# Designing a minibinder for a pectinesterase inhibitor domain

The target is a pectinesterase inhibitor domain-containing protein from the core genistoids.

Target sequence: MNSSKVSYLLPTLFMILISHSPIPASSQSLYESVCKETGQDAGLCLQLLKANPQISSAKNYRDLSKLILDLAITKGTQGQNVLLNLQKTNPSPAIRQCATNDYVGTIGSLKSAIRELPVDLQTAQYDARVAGDGPANCATAITAAKINNPTIFNINKMTSLLCKVAFLALEHVS

Starting binder: SEELDVLYTFILLDVKAALNKGEKFSEEDKEVIKKIVAYLEESKGNDEAFAALLQDEDQKENYQKLKEMLQ

Computed backbone of the complex, before any changes:
Amino acid sequence: MNSSKVSYLLPTLFMILISHSPIPASSQSLYESVCKETGQDAGLCLQLLKANPQISSAKNYRDLSKLILDLAITKGTQGQNVLLNLQKTNPSPAIRQCATNDYVGTIGSLKSAIRELPVDLQTAQYDARVAGDGPANCATAITAAKINNPTIFNINKMTSLLCKVAFLALEHVS
Amino acid sequence: SEELDVLYTFILLDVKAALNKGEKFSEEDKEVIKKIVAYLEESKGNDEAFAALLQDEDQKENYQKLKEMLQ
């Protein structure tokens, strides 16, 4: 399971392999503590973060928060690209709102949180918290438009969860 | 479960992204991908969420292309 290219190019597939392999028990990593705070989403949180060796080995919450923000931006951007493609092939006002307003706002807020982290922790925490508004607003618009698309639902779930996890990690920073 | 649905969705999005970039995989990479495909094939028969995801024609095509990378 040590192919550098597969873990780099197909990271979600790598996460599934990691979650089914014996992994050395590390007592209470920082990311495990943050995932526990998500409640019902703790299982998905653990699966997403466990496969990232930088996250799973992070030694302080400031480094952990930056890494989780980076992951949220990556997954949010990936979700936005799917929404942009759907708008090209099946145009709708709801999908356009998702791809442009909602996800632009989320990705912008997450990037702002990274920039603010070294100089204004409270503003970084605020920006990570409000970043979750994008997938929430998108989900509301998609439901109101009666669009039943499991891919959109799963994109929103991933992005919403990672915004929440980033916020929770930032709350641990001192 | 809902957790697996999210993971399966992003697996197939990763495949699409790699194929769009024209990525080539070494034989060592292909061995890792074989293990992943074997796991997903087992899930297809035992996991209603993965089977349902493959009803989406785009995701079905992405999965077929993943398998074709193995020949």
């Amino acid at each position: 399971m040590n192919s550098s290219k597969v873990s780099y190019l197909l990271p979600t597939l790598f996460m599934i392999l990691i979650s089914h392999s014996p992994i050395p028990a590390s007592s209470q990593s920082l990311y495990e503590s943050v995932c526990k705070e998500t409640g019902q989403d703790a299982g998905l949180c653990l699966q997403l973060l466990k496969a990232n060796p930088q996250i799973s080995s992070a030694k302080n919450y400031r480094d952990l928060s930056k890494l989780i923000l980076d992951l949220a931006i990556t997954k949010g951007t990936q979700g936005q690209n799917v929404l942009l493609n759907l708008q090209k092939t099946n145009p709708s006002p709801a999908i356009r709102q998702c791809a442009t307003n909602d996800y632009v706002g989320t990705i912008g807020s997450l990037k702002s949180a990274i920039r603010e982290l070294p100089v204004d922790l409270q503003t970084a925490q605020y920006d990570a918290r409000v970043a979750g508004d994008g997938p929430a607003n998108c989900a509301t618009a998609i439901t109101a438009a009666k669009i039943n698309n499991p891919t959109i639902f799963n994109i929103n779930k991933m992005t919403s969860l990672l915004c929440k996890v980033a916020f929770l990690a930032l709350e641990h920073v001192s | 479960s809902e957790e697996l649905d999210v993971l399966y969705t992003f697996i197939l999005l990763d495949v699409k992204a790699a194929l769009n970039k024209g990525e080539k995989f070494s034989e060592e990479d292909k061995e890792v991908i074989k293990k992943i495909v074997a796991y997903l094939e087992e899930s297809k028969g035992n996991d209603e969420a993965f089977a349902a995801l493959l009803q989406d024609e785009d995701q079905k095509e992405n999965y077929q292309k993943l398998k074709e990378m193995l020949q």

All structures and binding outcomes here are computer predictions, not measurements.

## The loop after helix 3

Q: The starting binder has no reliable pose on the target, so its loop residue Asp56 has no assignable contacts. What does Asp56Asn do?

A: It is predicted to strengthen binding greatly, and this variant becomes the baseline. The binder now adopts a defined pose, although Asn56 makes no consistent contact with the target. Removing a negative charge may help indirectly, but the contacts do not show how.

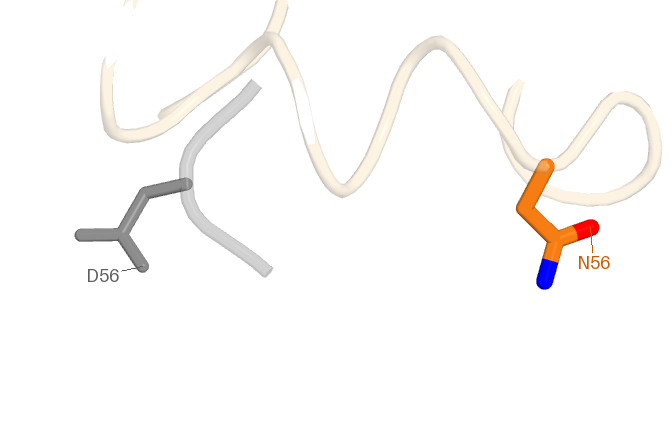
Asp56Asn, with the old side chain gray and the new one orange; target residues, blue in these close-ups, are too distant to appear here. Throughout, dashed lines are the polar contacts of just the one model drawn; the discussion ignores those that don't recur across predictions.

## Helices 1 and 2 and nearby positions

Q: In binder helix 1, Asp5 grazes the target's Asn154, Leu7 rests on its Ile16 and Gln47, and Leu13 lies against its Gln78 and Met158. How does Asp5Asn + Leu7Phe + Leu13Met fare?

A: The combination is predicted to be strongly deleterious. Asn5 and Met13 keep the same partners, but Phe7 retains only Gln47, and the pose shifts. Binder Glu2 loses a salt bridge to target Lys157, and binder Ile11 leaves target Leu13 and Ile16. The reshaped side chains may unseat the helix, though no single mutation can be blamed.

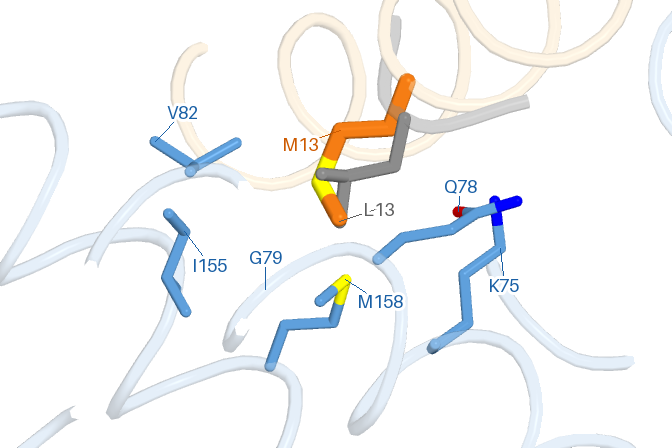
Leu13Met, shown with target residues including Gln78, Val82 and Met158.

Q: Binder Glu3, in helix 1, packs against target Leu44, while loop residues Gly22 and Gln71 have no regular partners. What follows from Glu3Ile + Gly22Phe + Gln71Lys?

A: Predicted binding is much weaker, and no reliable pose remains. Branched isoleucine might fit poorly at position 3, or the loop might need glycine's flexibility, but these effects cannot be separated.

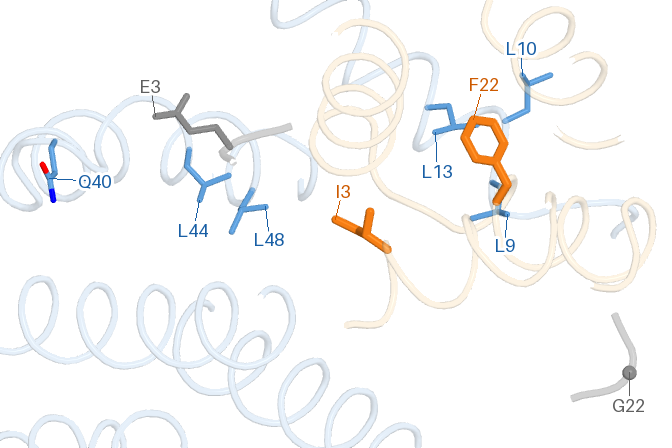
Glu3Ile and Gly22Phe, with target residues including Leu9, Leu13 and Leu44.

Q: With binder Glu3 still against target Leu44, what is the effect of Glu3Tyr alone?

A: It is predicted to be highly deleterious, leaving the binder without a dependable pose. A nonpolar ring could in principle suit a leucine neighbor, but tyrosine may be too bulky and rigid for this site.

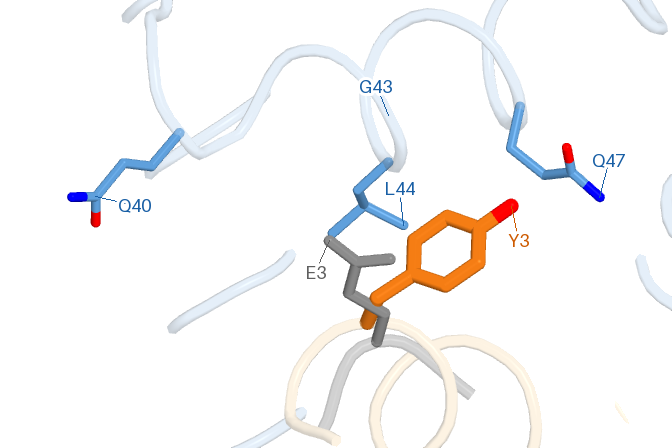
Glu3Tyr beside target Gln40, Gly43, Leu44 and Gln47.

Q: Ile33, in binder helix 2, touches target Leu9. How does Ile33Val compare with the baseline?

A: The mutation is predicted to weaken binding sharply, and the pose becomes uncertain. Valine is only one carbon smaller, which suggests that isoleucine's full reach matters, either against the target's hydrophobic N-terminal helix or within the binder's own core.

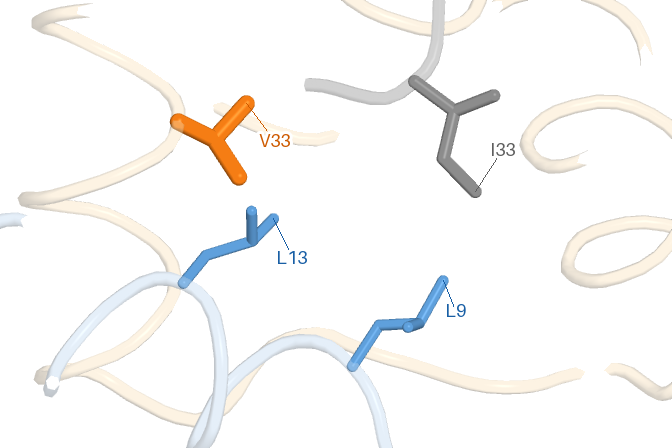
Ile33Val with target Leu9 and Leu13.

Q: Binder Leu13 contacts target Gln78 and Met158, the binder's loop residue Phe25 covers target Leu9, and Lys44 in helix 3 meets target Pro150. What happens with Leu13Asn + Phe25Leu + Lys44Tyr?

A: A large loss of binding is predicted, with no trustworthy pose. Polar asparagine is a plausible mismatch for Met158, and leucine offers Leu9 less surface than phenylalanine does. Lys44Tyr may contribute as well.

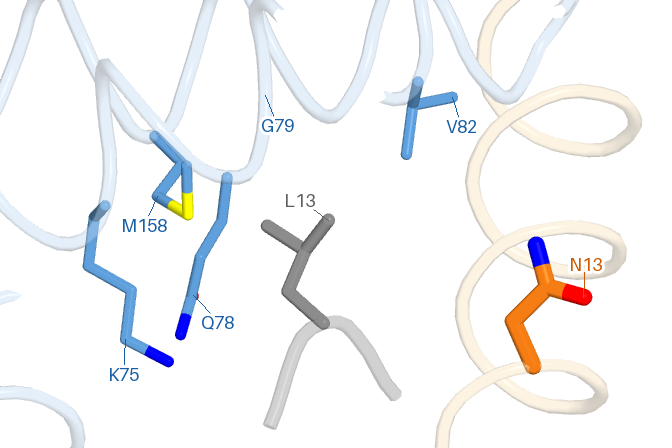
Leu13Asn, with target residues including Gln78, Val82 and Met158.

## Helix 3 and helix 1

Q: Binder Glu3 sits on target Leu44 and binder Lys16 on target Val82, while Ala49 in helix 3 has no stable contact. What does Glu3Met + Lys16Ile + Ala49Lys do?

A: It is predicted to be beneficial, and all three mutations enter the baseline. Met3 keeps the Leu44 contact, while Ile16 has no steady partner. Lys49 packs against target Pro150 and hydrogen-bonds through its backbone to target Thr151. Binder Ala52 also settles onto target Leu86 and Thr151.

Helix 3 may now be better anchored, and flexible, nonpolar methionine may suit Leu44 where tyrosine's ring does not. The credit belongs to the set as a whole.

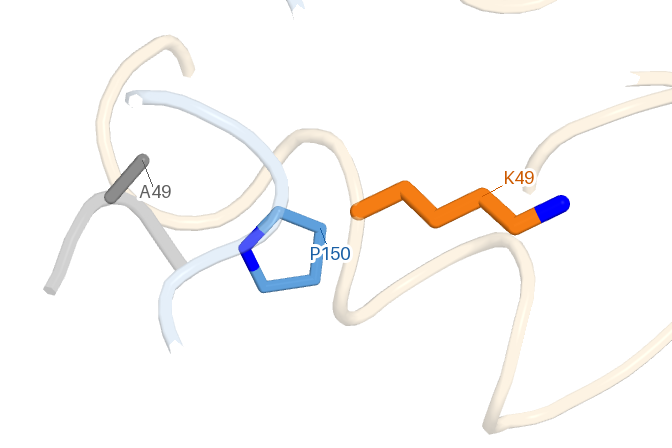
Ala49Lys next to target Pro150.

## Helix 2 and its neighborhood

Q: Glu27, near the start of binder helix 2, has no lasting contact with the target. What is the result of Glu27Pro?

A: It is predicted to be neutral, so the baseline stays. Pro27 also has no regular partner, and proline is often tolerated in a helix's first turn. A salt bridge appears between binder Asp58 and target Lys88, without an evident benefit.

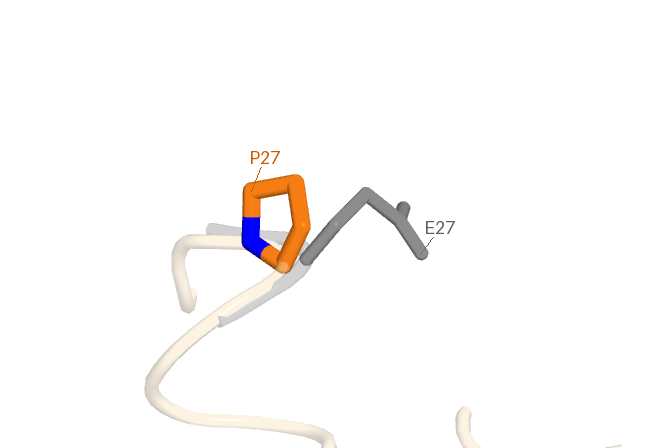
Glu27Pro, with no target residue near enough to draw.

Q: Binder Lys34, also in helix 2, has no consistent target partner either. How does the charge reversal Lys34Glu fare?

A: It is predicted to weaken binding. Glu34 gains no contact, so the interface offers no direct explanation. Altering the charge balance of an already acidic binder is one possibility.

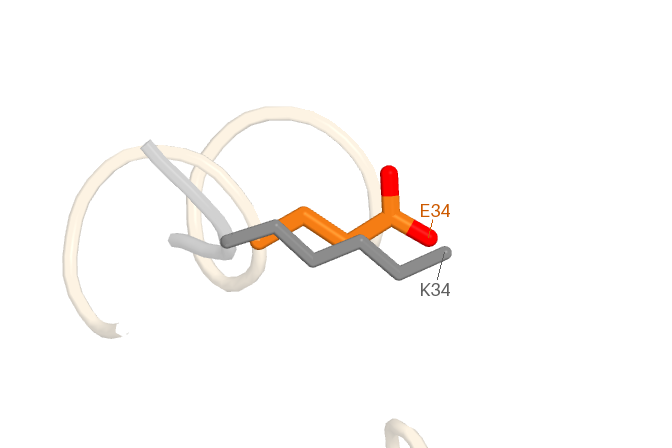
Lys34Glu, with no target residue in drawing range.

Q: The binder's Gly22 in the loop, Glu42 in helix 2 and Gln55 in helix 3 all lack steady target contacts. What comes of Gly22Trp + Glu42Asp + Gln55Glu?

A: The set is predicted to be severely deleterious, and the binder can no longer be placed reliably. Both variants with an aromatic residue in place of Gly22 lose the pose, which hints that the turn needs glycine, but each carries other mutations. Here, aspartate's weaker preference for helices or the added negative charge could also matter.

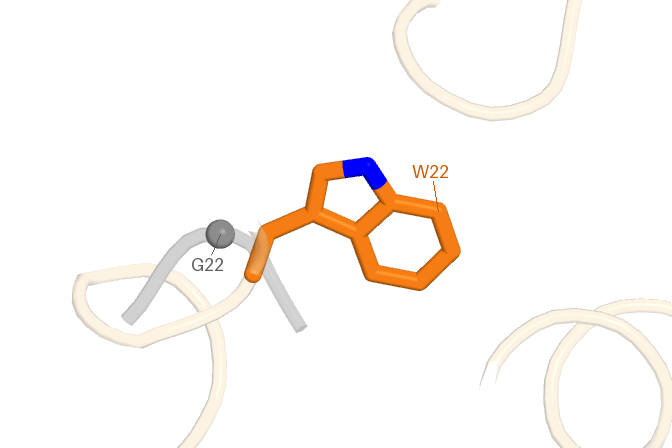
Gly22Trp, with no target residue close enough to show.

Q: The binder's next loop residue, Glu23, has no regular target partner. What does Glu23Ile do?

A: It is predicted to weaken binding greatly. Ile23 finds no stable contact, yet the pose moves. Binder Leu7 gains target Leu44, and binder Phe10 picks up target Ile155 while losing Leu48 and Leu71. Binder Leu13 also leaves target Met158. A branched hydrophobic residue may reshape the loop and so disturb the seating of helix 1.

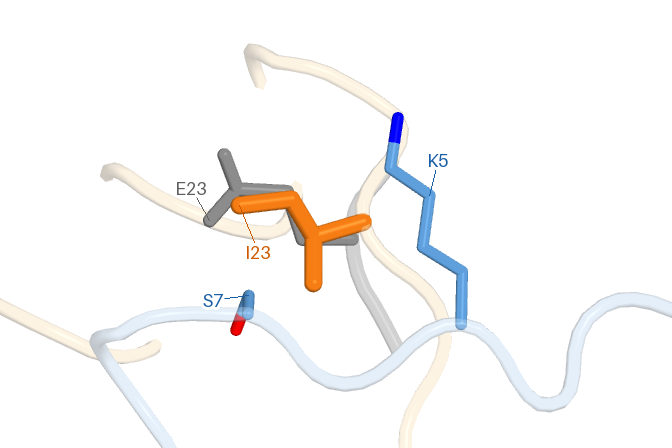
Glu23Ile near target Lys5 and Ser7.

## Helix 4 and the faces of helices 1 and 3

Q: Asn62, in binder helix 4, makes no persistent contact with the target. What is the effect of Asn62Gln?

A: The mutation is predicted to be deleterious. Gln62 has the same amide on a longer arm and likewise lacks a target partner, so the contacts leave this loss unexplained.

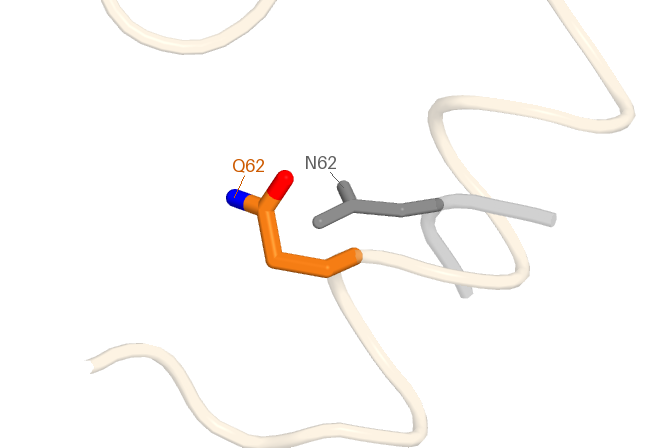
Asn62Gln, with no target residue nearby to draw.

Q: Binder Met3 touches target Leu44, binder Lys49 engages target Pro150 and Thr151, and binder Asn56 brushes target Asn85. What happens when Met3Glu + Lys49Ala + Asn56Asp restores their starting residues?

A: Binding is predicted to become far weaker. Glu3 still meets Leu44, but Ala49 only skims Thr151, without the hydrogen bonds, and binder Ala52 loses Thr151. Asp56 packs against Asn85 and forms a salt bridge with target Lys88, which does not rescue the variant. This fits roles for both Asn56 and the helix 3 anchor, without separating them from that of Met3.

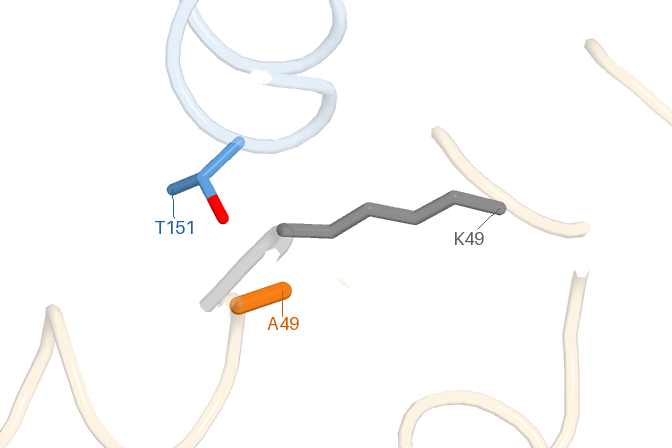
Lys49Ala beside target Thr151.

Q: Binder Leu7 contacts target Gln47, and binder Phe25 contacts target Leu9. Binder Phe10 nestles among the target's Leu48, Leu71, Lys75 and Met158, with a backbone hydrogen bond to Lys75. How does Leu7Thr + Phe10Met + Phe25Met fare?

A: It is predicted to be strongly deleterious, and the pose shifts. Thr7 only grazes target Leu44, Gln47 and Leu48. Met10 keeps the hydrogen bond and most of the packing but loses Leu71, while Met25 leaves Leu9. The smaller side chains probably cover these surfaces less well, though their individual costs are unknown.

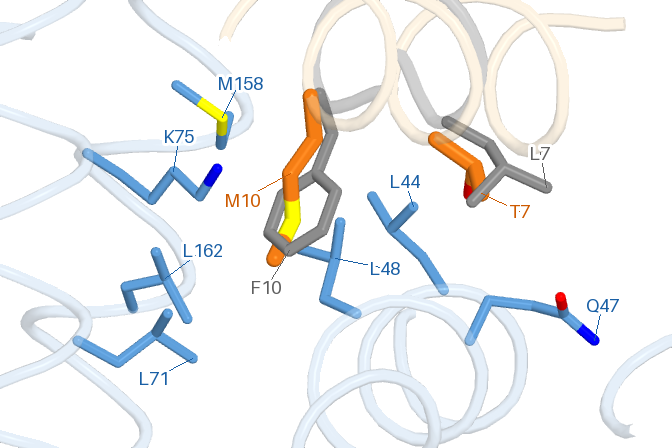
Phe10Met and Leu7Thr, with target residues including Gln47, Leu48, Leu71, Lys75 and Met158.

Q: Gln59, in binder helix 4, has no steady target contact. What follows from Gln59Phe?

A: A steep drop in binding is predicted. The pose changes, and Phe59 finds no lasting partner. A large ring with nothing to bury itself against may disturb the binder's arrangement, but the contacts do not establish a cause.

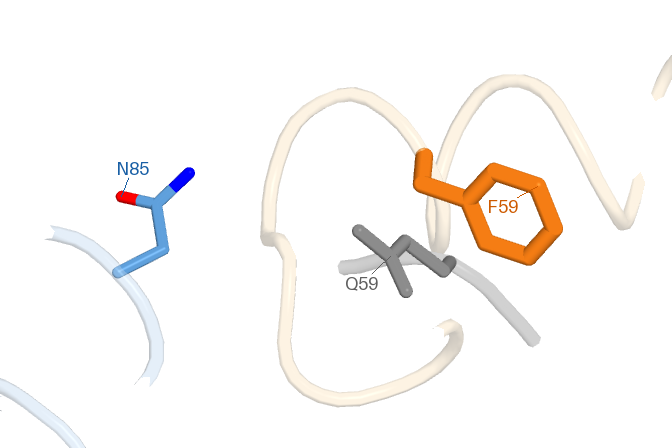
Gln59Phe near target Asn85.

## What this target wants from a binder

The best design overall carries Glu3Met + Lys16Ile + Ala49Lys + Asp56Asn. It has a confidently modelled interface and is predicted to bind far more strongly than the starting binder.

Final binder: SEMLDVLYTFILLDVIAALNKGEKFSEEDKEVIKKIVAYLEESKGNDEKFAALLQNEDQKENYQKLKEMLQ

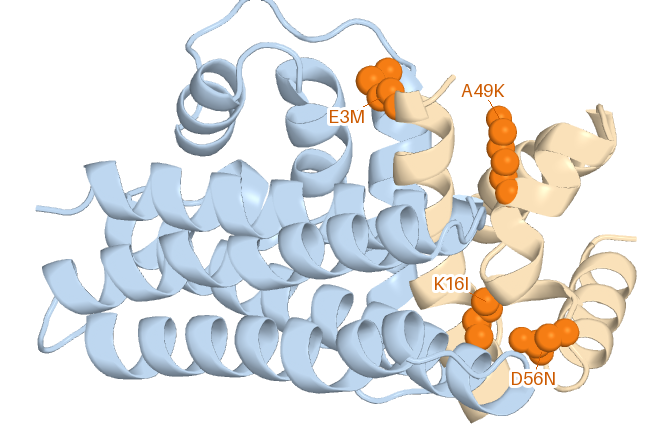
The final complex, with the target pale blue, the binder pale orange and side chains that differ from the start as orange spheres.

The predictions favor a largely hydrophobic face on binder helix 1. Phe10 fills the site formed by target Leu48, Leu71, Lys75 and Met158, flanked by binder Val6, Leu7 and Leu13. Flexible Met3 lies on target Leu44. Binder Asp14 adds polar complementarity, with a salt bridge to target Lys75 and a hydrogen bond to target Gln78.

They also favor nonpolar cover for the target's N-terminal helix. Binder Ala18 and Phe25 meet target Leu9, while binder Ile11, Val32 and full-sized Ile33 meet target Leu13. On helix 3, the preferred arrangement has Lys49 against target Pro150 with its backbone bonded to Thr151, and small Ala52 and hydrophobic Leu53 beside target Leu86 and Val82, respectively. In the loop that follows, uncharged Asn56 is favored over aspartate.

The predictions argue against tyrosine at binder position 3, smaller hydrophobic contact residues, and large nonpolar side chains at positions 22, 23 or 59, although some of this evidence comes from combined mutations. They also favor keeping Lys34 and Asn62, neither of which steadily touches the target, and show no clear reward for a salt bridge to target Lys88.